# Designing a minibinder for an Immunity protein 63 domain

How can a small helical protein cover aromatic and aliphatic side chains while accommodating the charged groups beside them, which are costly to take out of water? That is the problem posed by this site on an Immunity protein 63 domain-containing protein from Pseudomonadota. All structures and binding effects here are computed, and none has been checked by experiment.

Target sequence: MKIKESDGTIIKVFAIYWFGNETYFYGLPKNYGGLLAYRASQVSIIDPEISFNAIYFENNAKSIQHWALIKEKLLDDILERDDVAYNRFVEILKAEGQIEPDFY

Starting binder: SMSALDFLRLLREKLEKFIASGDPADAKEVKKLLRGRTKEVRSEIEKGNSAFFNEQGILGLVKMFFYQGDFEEALEYAREVEAELAAEAQ

This is the structural model for those sequences.
């Protein structure tokens, strides 16, 4: 899945969260070292396809997440800017062909 | 352990204090609170308490905003969840 910011930057998305009346895309920007939340109201969806194996949650907060964020328990550590968890997630994404082999 | 509603009330208070002060010590208190609750939620999920998956999602979004420097968004979201949980407790 890909979104585009107002400045034309294209971001690959690996989680979607629904809270209240807003949708949040968890995108993987270049040169950041983590995931960022993007409001659906502030970006354009340029590729709506969910091309990764995903896990669905339907509790108070509904989400679809890349499987590794949940099954390898990477999400919390990535959000806290832990480099080991981030590098592991990037390694998995490269192995799946979700991102380019030289991604940073 | 603290309920999800009691935690959100404490988190909101700490966020409000940090936003008002701009003091790095207050930001450190917010980080400590978030990290401590994250460990607690992870432990409960590992014990098979699936009710904590919802709180994991809530914490995830607060942490995302806070760590990316969107402190007002973190507070706005924390307030919305607090109000929602308070209404459910009625």
């Amino acid at each position: 899945m890909k979104i585009k910011e107002s400045d034309g930057t294209i971001i690959k998305v690996f989680a979607i969260y629904w809270f209240g009346n807003e949708t949040y895309f968890y995108g993987l920007p270049k040169n950041y070292g983590g995931l960022l939340a993007y409001r659906a109201s502030q970006v354009s969806i340029i590729d709506p396809e969910i091309s990764f194996n995903a896990i669905y949650f339907e509790n108070n907060a509904k989400s679809i997440q890349h499987w590794a964020l949940i099954k390898e328990k990477l999400l919390d550590d990535i959000l806290e800017r832990d480099d080991v968890a981030y590098n592991r997630f990037v390694e998995i994404l490269k192995a799946e062909g979700q991102i380019e082999p030289d991604f940073y | 352990s603290m309920s999800a509603l009691d935690f959100l009330r404490l988190l909101r208070e700490k966020l409000e204090k940090f936003i008002a002060s701009g003091d790095p010590a207050d930001a450190k208190e917010v980080k400590k609170l978030l990290r401590g609750r994250t460990k607690e939620v992870r432990s409960e999920i590992e014990k098979g308490n699936s009710a904590f998956f919802n709180e994991q999602g809530i914490l995830g979004l607060v942490k995302m905003f806070f760590y990316q420097g969107d402190f007002e968004e973190a507070l706005e979201y924390a307030r919305e969840v607090e109000a929602e949980l308070a209404a459910e407790a009625q």

Each round changes binder residues in the incumbent, the best design so far, and is judged against it.

## Round 1

Binder E46 forms a salt bridge with target K73, and binder Y67 rests against target E80. What does E46V/Y67N do?

Prediction: The pair is expected to be harmful. No reliable binding mode emerges. Losing either the charge pairing or the ring's contact could be responsible.

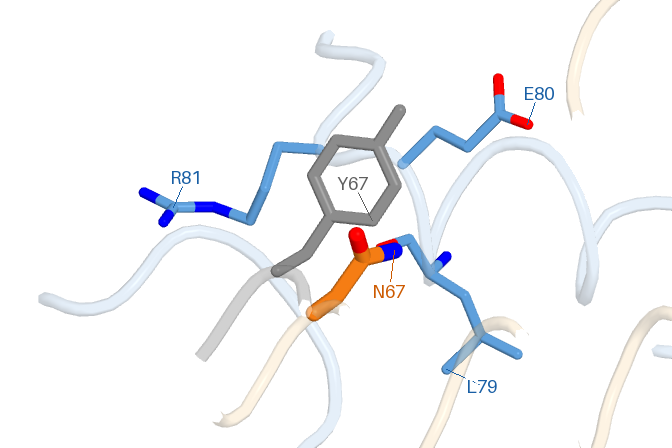
Y67N near target L79, E80 and R81, with the old side chain gray, the new one orange and target residues blue. Each close-up shows one of several predicted models, with close polar atoms joined by dashes; the discussion ignores those that don't recur across predictions.

## Round 2

Binder G57, in helix 3, only grazes target Y17. How does G57S fare?

Prediction: It is predicted to be harmless but brings no gain, so the incumbent stays. Serine settles against target Y17, suggesting room for a small side chain.

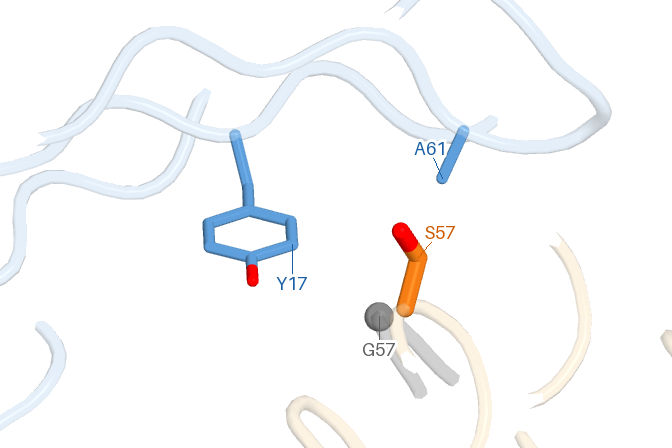
G57S beside target Y17 and A61.

## Round 3

Binder R42 pairs with target D77, while binder F65 lies against target Y24. What follows from R42K/F65W?

Prediction: A harmful effect is expected, and the binder's placement becomes uncertain. Charge and aromatic character are preserved, so side-chain shape may matter at either position.

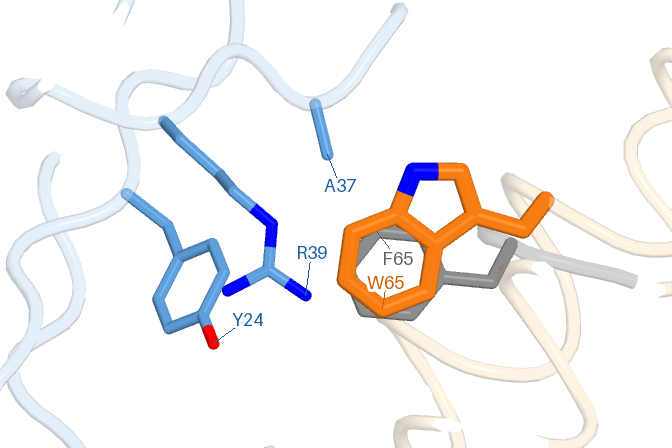
F65W with target Y24, A37 and R39.

## Round 4

Binder Y67 leans on target E80. What happens when Y67F removes its hydroxyl?

Prediction: The change is modelled as harmless, though it is not kept. Phenylalanine still meets target E80, so the ring appears sufficient.

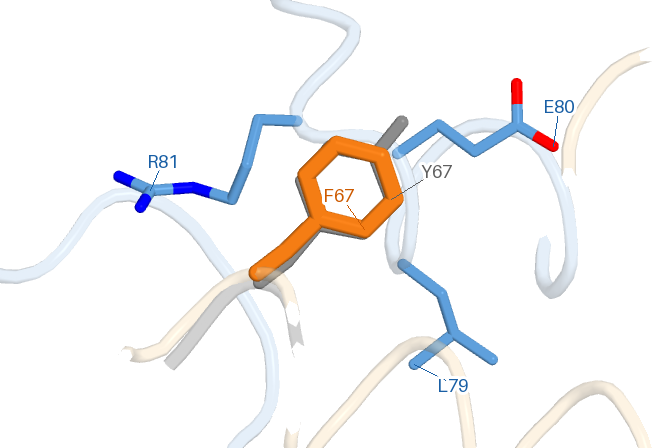
Y67F near target L79, E80 and R81.

## Round 5

Binder M64 nestles among target Y26, L35, L36, A37 and L79. Binder Q68 touches target L36 and hydrogen-bonds to the backbone of target A37. What comes of M64F/Q68D?

Prediction: Together they are predicted to be harmful, and no convincing complex forms. A rigid ring may crowd the pocket, or aspartate may suit its nonpolar neighbours poorly.

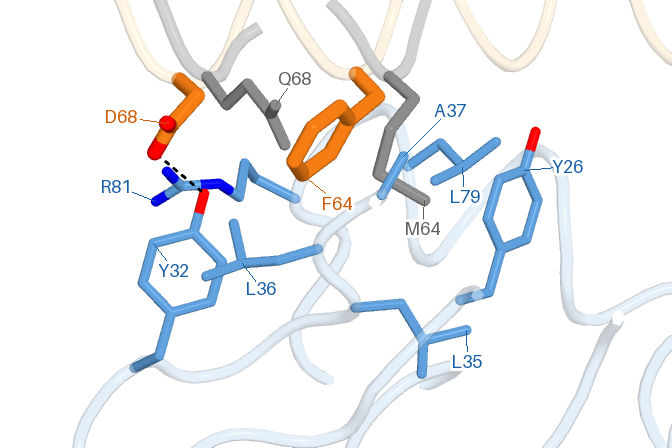
M64F/Q68D among target Y26, Y32, L36, A37 and L79.

## Round 6

Binder L85, in helix 4, has no lasting contact with the target. What is the effect of L85G?

Prediction: It is expected to be very harmful. The binder loses its defined placement, which direct contacts do not explain. Glycine favors helices poorly and may destabilize the binder's own fold.

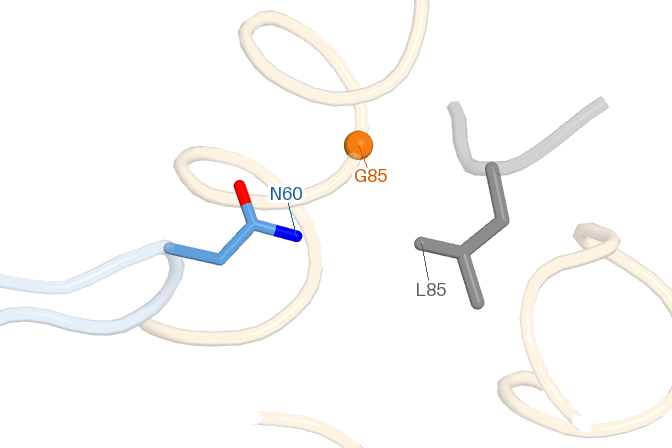
L85G overlaid on the earlier design's pose, with target N60.

## Round 7

Binder E46 pairs with target K73, and binder F65 contacts target Y24. How does E46F/F65V turn out?

Prediction: This combination is modelled as very harmful, with no dependable docking. It removes a negative charge and shrinks a hydrophobic side chain, and their effects cannot be separated.

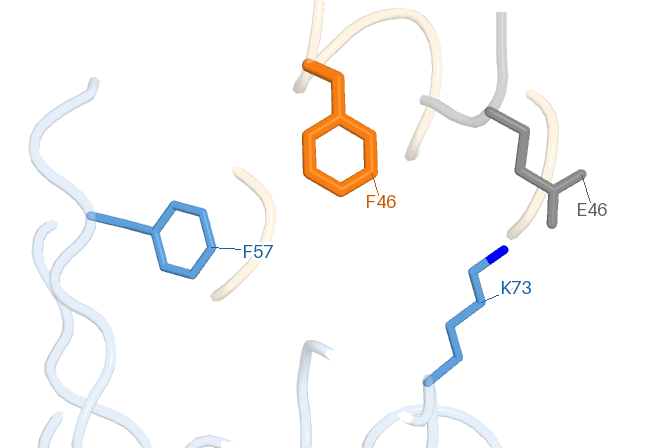
E46F overlaid on the earlier design's pose, near target F57 and K73.

## Round 8

Binder Q68 meets target L36 and the backbone of target A37. What does Q68R bring?

Prediction: Arginine is predicted to be harmful and leaves the bound arrangement unresolved. Its length or charge may be awkward here, near target R39.

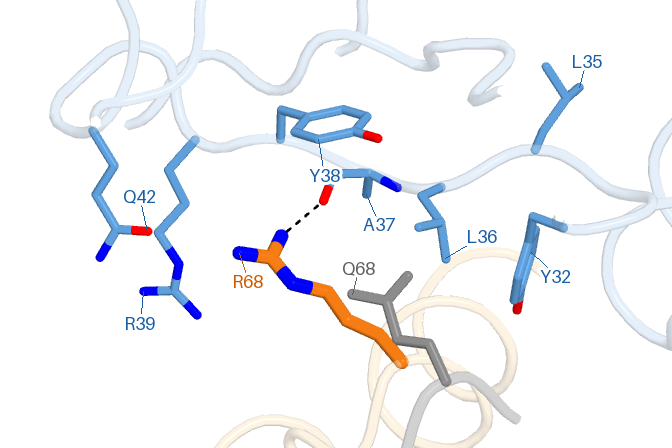
Q68R with target Y32, L36, A37 and R39.

## Round 9

Binder G57 skims target Y17, and binder M64 occupies the pocket around target Y26 and L79. What about G57L/M64T?

Prediction: The expected effect is harmful, and no clear binding mode remains. Leucine may be too large where serine fits, or threonine too small and polar for the pocket.

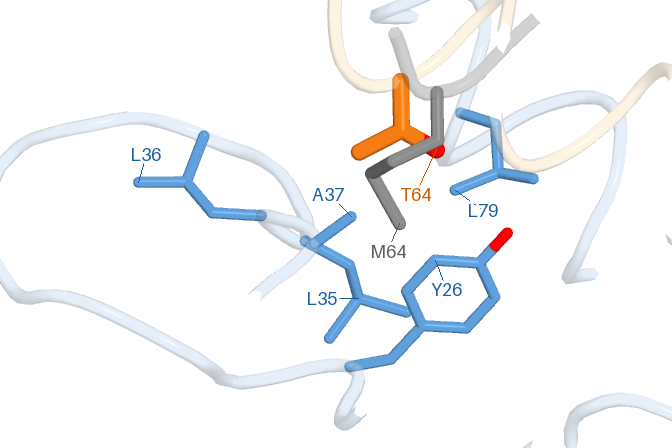
M64T among target Y26, L35, L36, A37 and L79.

## Round 10

Binder Q68 touches target L36 and bonds to the backbone of target A37. How does Q68P fare?

Prediction: Proline is predicted to be harmless, and the incumbent stands. It contacts target Y32 and L36 without the hydrogen bond. That bond thus seems dispensable, and staying uncharged may matter more.

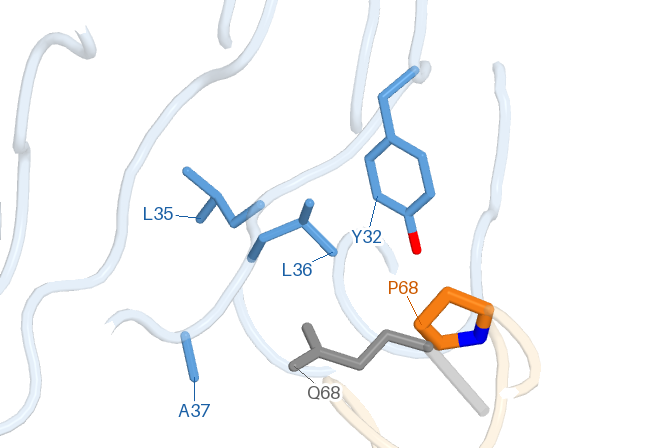
Q68P beside target Y32, L35, L36 and A37.

## Round 11

Binder M64 contacts target Y26, L35, L36, A37 and L79. What happens with M64I?

Prediction: The swap is modelled as harmless but is not adopted. Isoleucine reaches the same residues, suggesting that the pocket accepts a similarly sized nonpolar side chain.

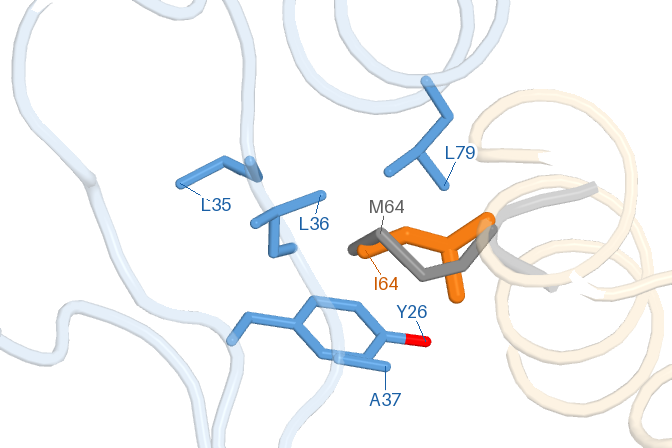
M64I among target Y26, L35, L36, A37 and L79.

## Round 12

Binder T38, in helix 2, touches target D76, while binder loop residue D70 has no regular target partner. What does T38R/D70E do?

Prediction: The pair is predicted to be helpful and becomes the incumbent. R38 forms salt bridges with target D77 and E80, and E70 with target R39. Longer side chains probably bring opposite charges within reach, though neither change can be credited alone. Binder N54 and Y77 also gain hydrogen bonds to target N60, while binder L61 leaves target Y24 and Y26.

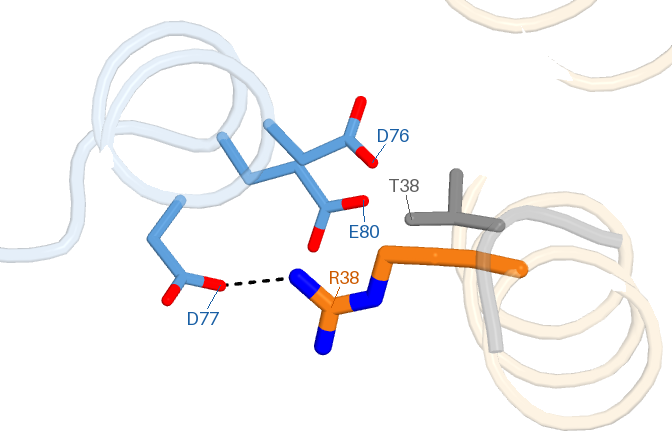
T38R facing target D76, D77 and E80.

## Round 13

Binder R35, in helix 2, makes a salt bridge with target E80. What follows from R35H?

Prediction: Histidine is expected to be helpful and is carried forward. It hydrogen-bonds to target E80, while binder N54 loses its packing against target N60. With binder R38 and K63 already pairing with that glutamate, another positive charge may be redundant.

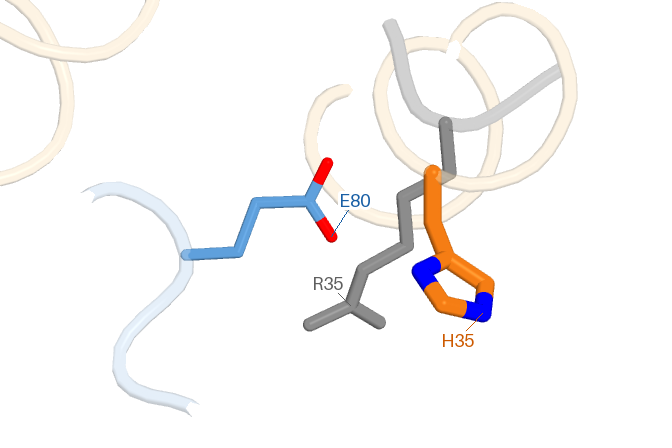
R35H beside target E80.

## Round 14

Binder R42 now bridges to target D76 and D77. How does R42K fare alone?

Prediction: It is predicted to be very harmful. Lysine pairs only with target D77, and binder N54 loses its hydrogen bond to target N60. Arginine's broad guanidinium group probably spans the neighbouring acids better.

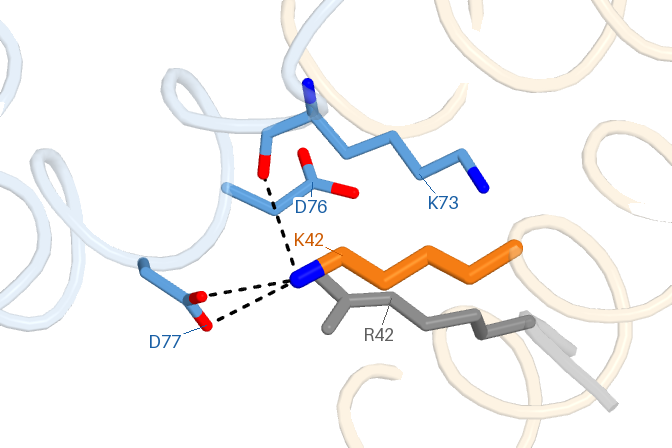
R42K with target K73, D76 and D77.

## Round 15

Binder F53 lies against target F57 and N59, and binder N54 hydrogen-bonds to target N60. What comes of F53I/N54H?

Prediction: A very harmful effect is expected, with no trustworthy bound structure. The ring, the amide or both may anchor this end of helix 3.

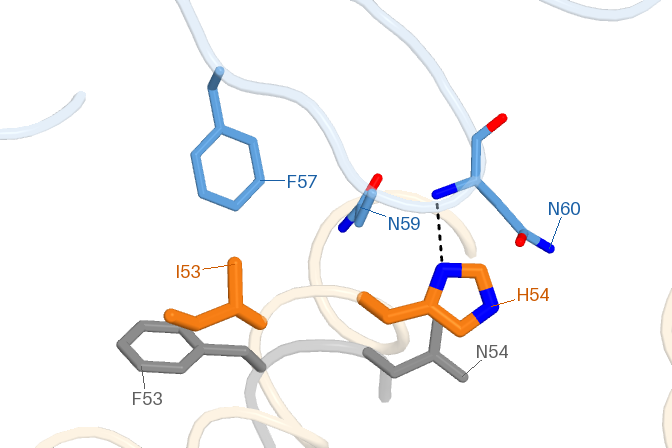
F53I/N54H near target F57, N59 and N60.

## Round 16

Binder L61 now rests on target F19. What does L61Q do?

Prediction: Glutamine is modelled as very harmful. It hydrogen-bonds to target Y17 and Y26 and touches target L79, but the binder shifts. Despite new backbone bonds to target D76, binder H35 and N54 lose their bonds to target E80 and N60. Satisfying a polar group here may pull the interface out of register.

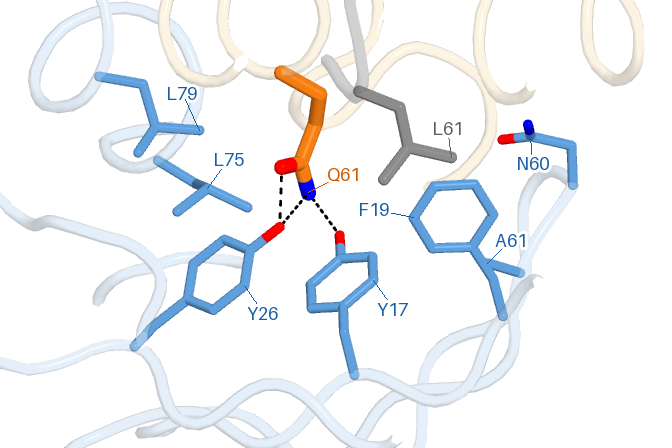
L61Q among target Y17, F19, Y26 and L79.

## Round 17

Binder G60, in helix 3, just brushes target L79. What is the effect of G60R?

Prediction: It is predicted to be very helpful and joins the incumbent. Arginine lies along target L75, D76 and L79 and forms a salt bridge with that aspartate. Its stem probably fills unused space while its tip matches the charge. Binder F53 and N54 gain hydrogen bonds with target N59 and N60, although binder R42 loses its bridge to target D77.

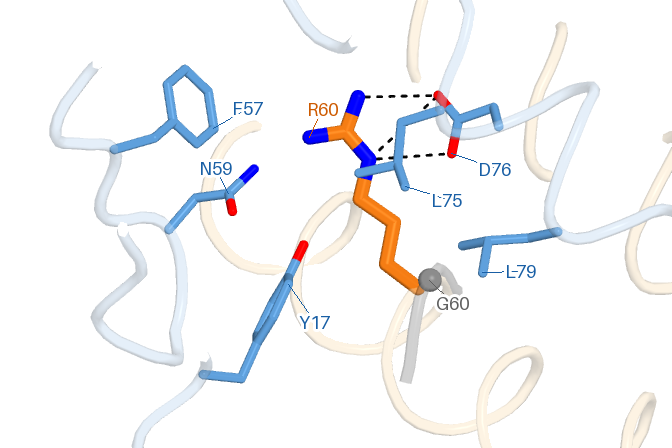
G60R with target L75, D76 and L79.

## Round 18

Binder K63 bridges to target D76 and E80 and touches target L79, while binder E73 hardly reaches target R39. How does K63I/E73I turn out?

Prediction: The pair is expected to be harmful and is dropped. I63 retains only target L79, I73 stays peripheral, and binder R60 loses its packing on target L75 and L79. The missing salt bridges are a plausible cause, though neither change is tested alone.

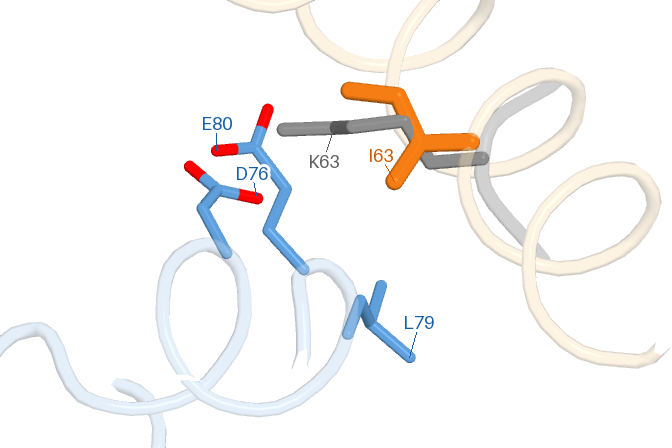
K63I beside target D76, L79 and E80.

## What this target wants

The best design carries R35H/T38R/G60R/D70E and is predicted to be far better than the start.

Final binder: SMSALDFLRLLREKLEKFIASGDPADAKEVKKLLHGRRKEVRSEIEKGNSAFFNEQGILRLVKMFFYQGEFEEALEYAREVEAELAAEAQ

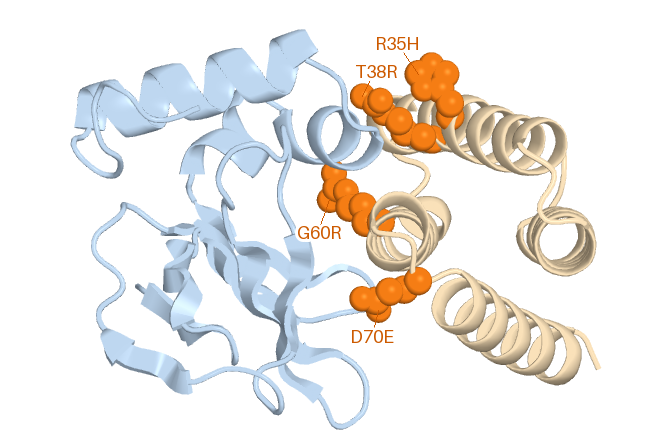
The final complex, with the target pale blue, the binder pale orange and side chains that differ from the start as orange spheres.

The predictions favor long positive side chains facing target D76, D77 and E80: arginine at binder positions 38 and 60, and lysine at 63. Histidine is preferred over arginine at 35, and glutamate at 70 reaches target R39. Arginine beats lysine at 42, although that comparison precedes G60R.

Helix 3 carries the nonpolar contacts. The favored binder has phenylalanine at 53 and 65, leucine at 61, methionine or isoleucine at 64, and tyrosine or phenylalanine at 67. Binder N54 supplies hydrogen bonds to target N60, and position 68 accepts glutamine or proline.

The predictions argue against glutamine at binder position 61, arginine at 68 and glycine at 85. Hydrophobic replacements for binder E46 also look unpromising, though they appear only in paired changes.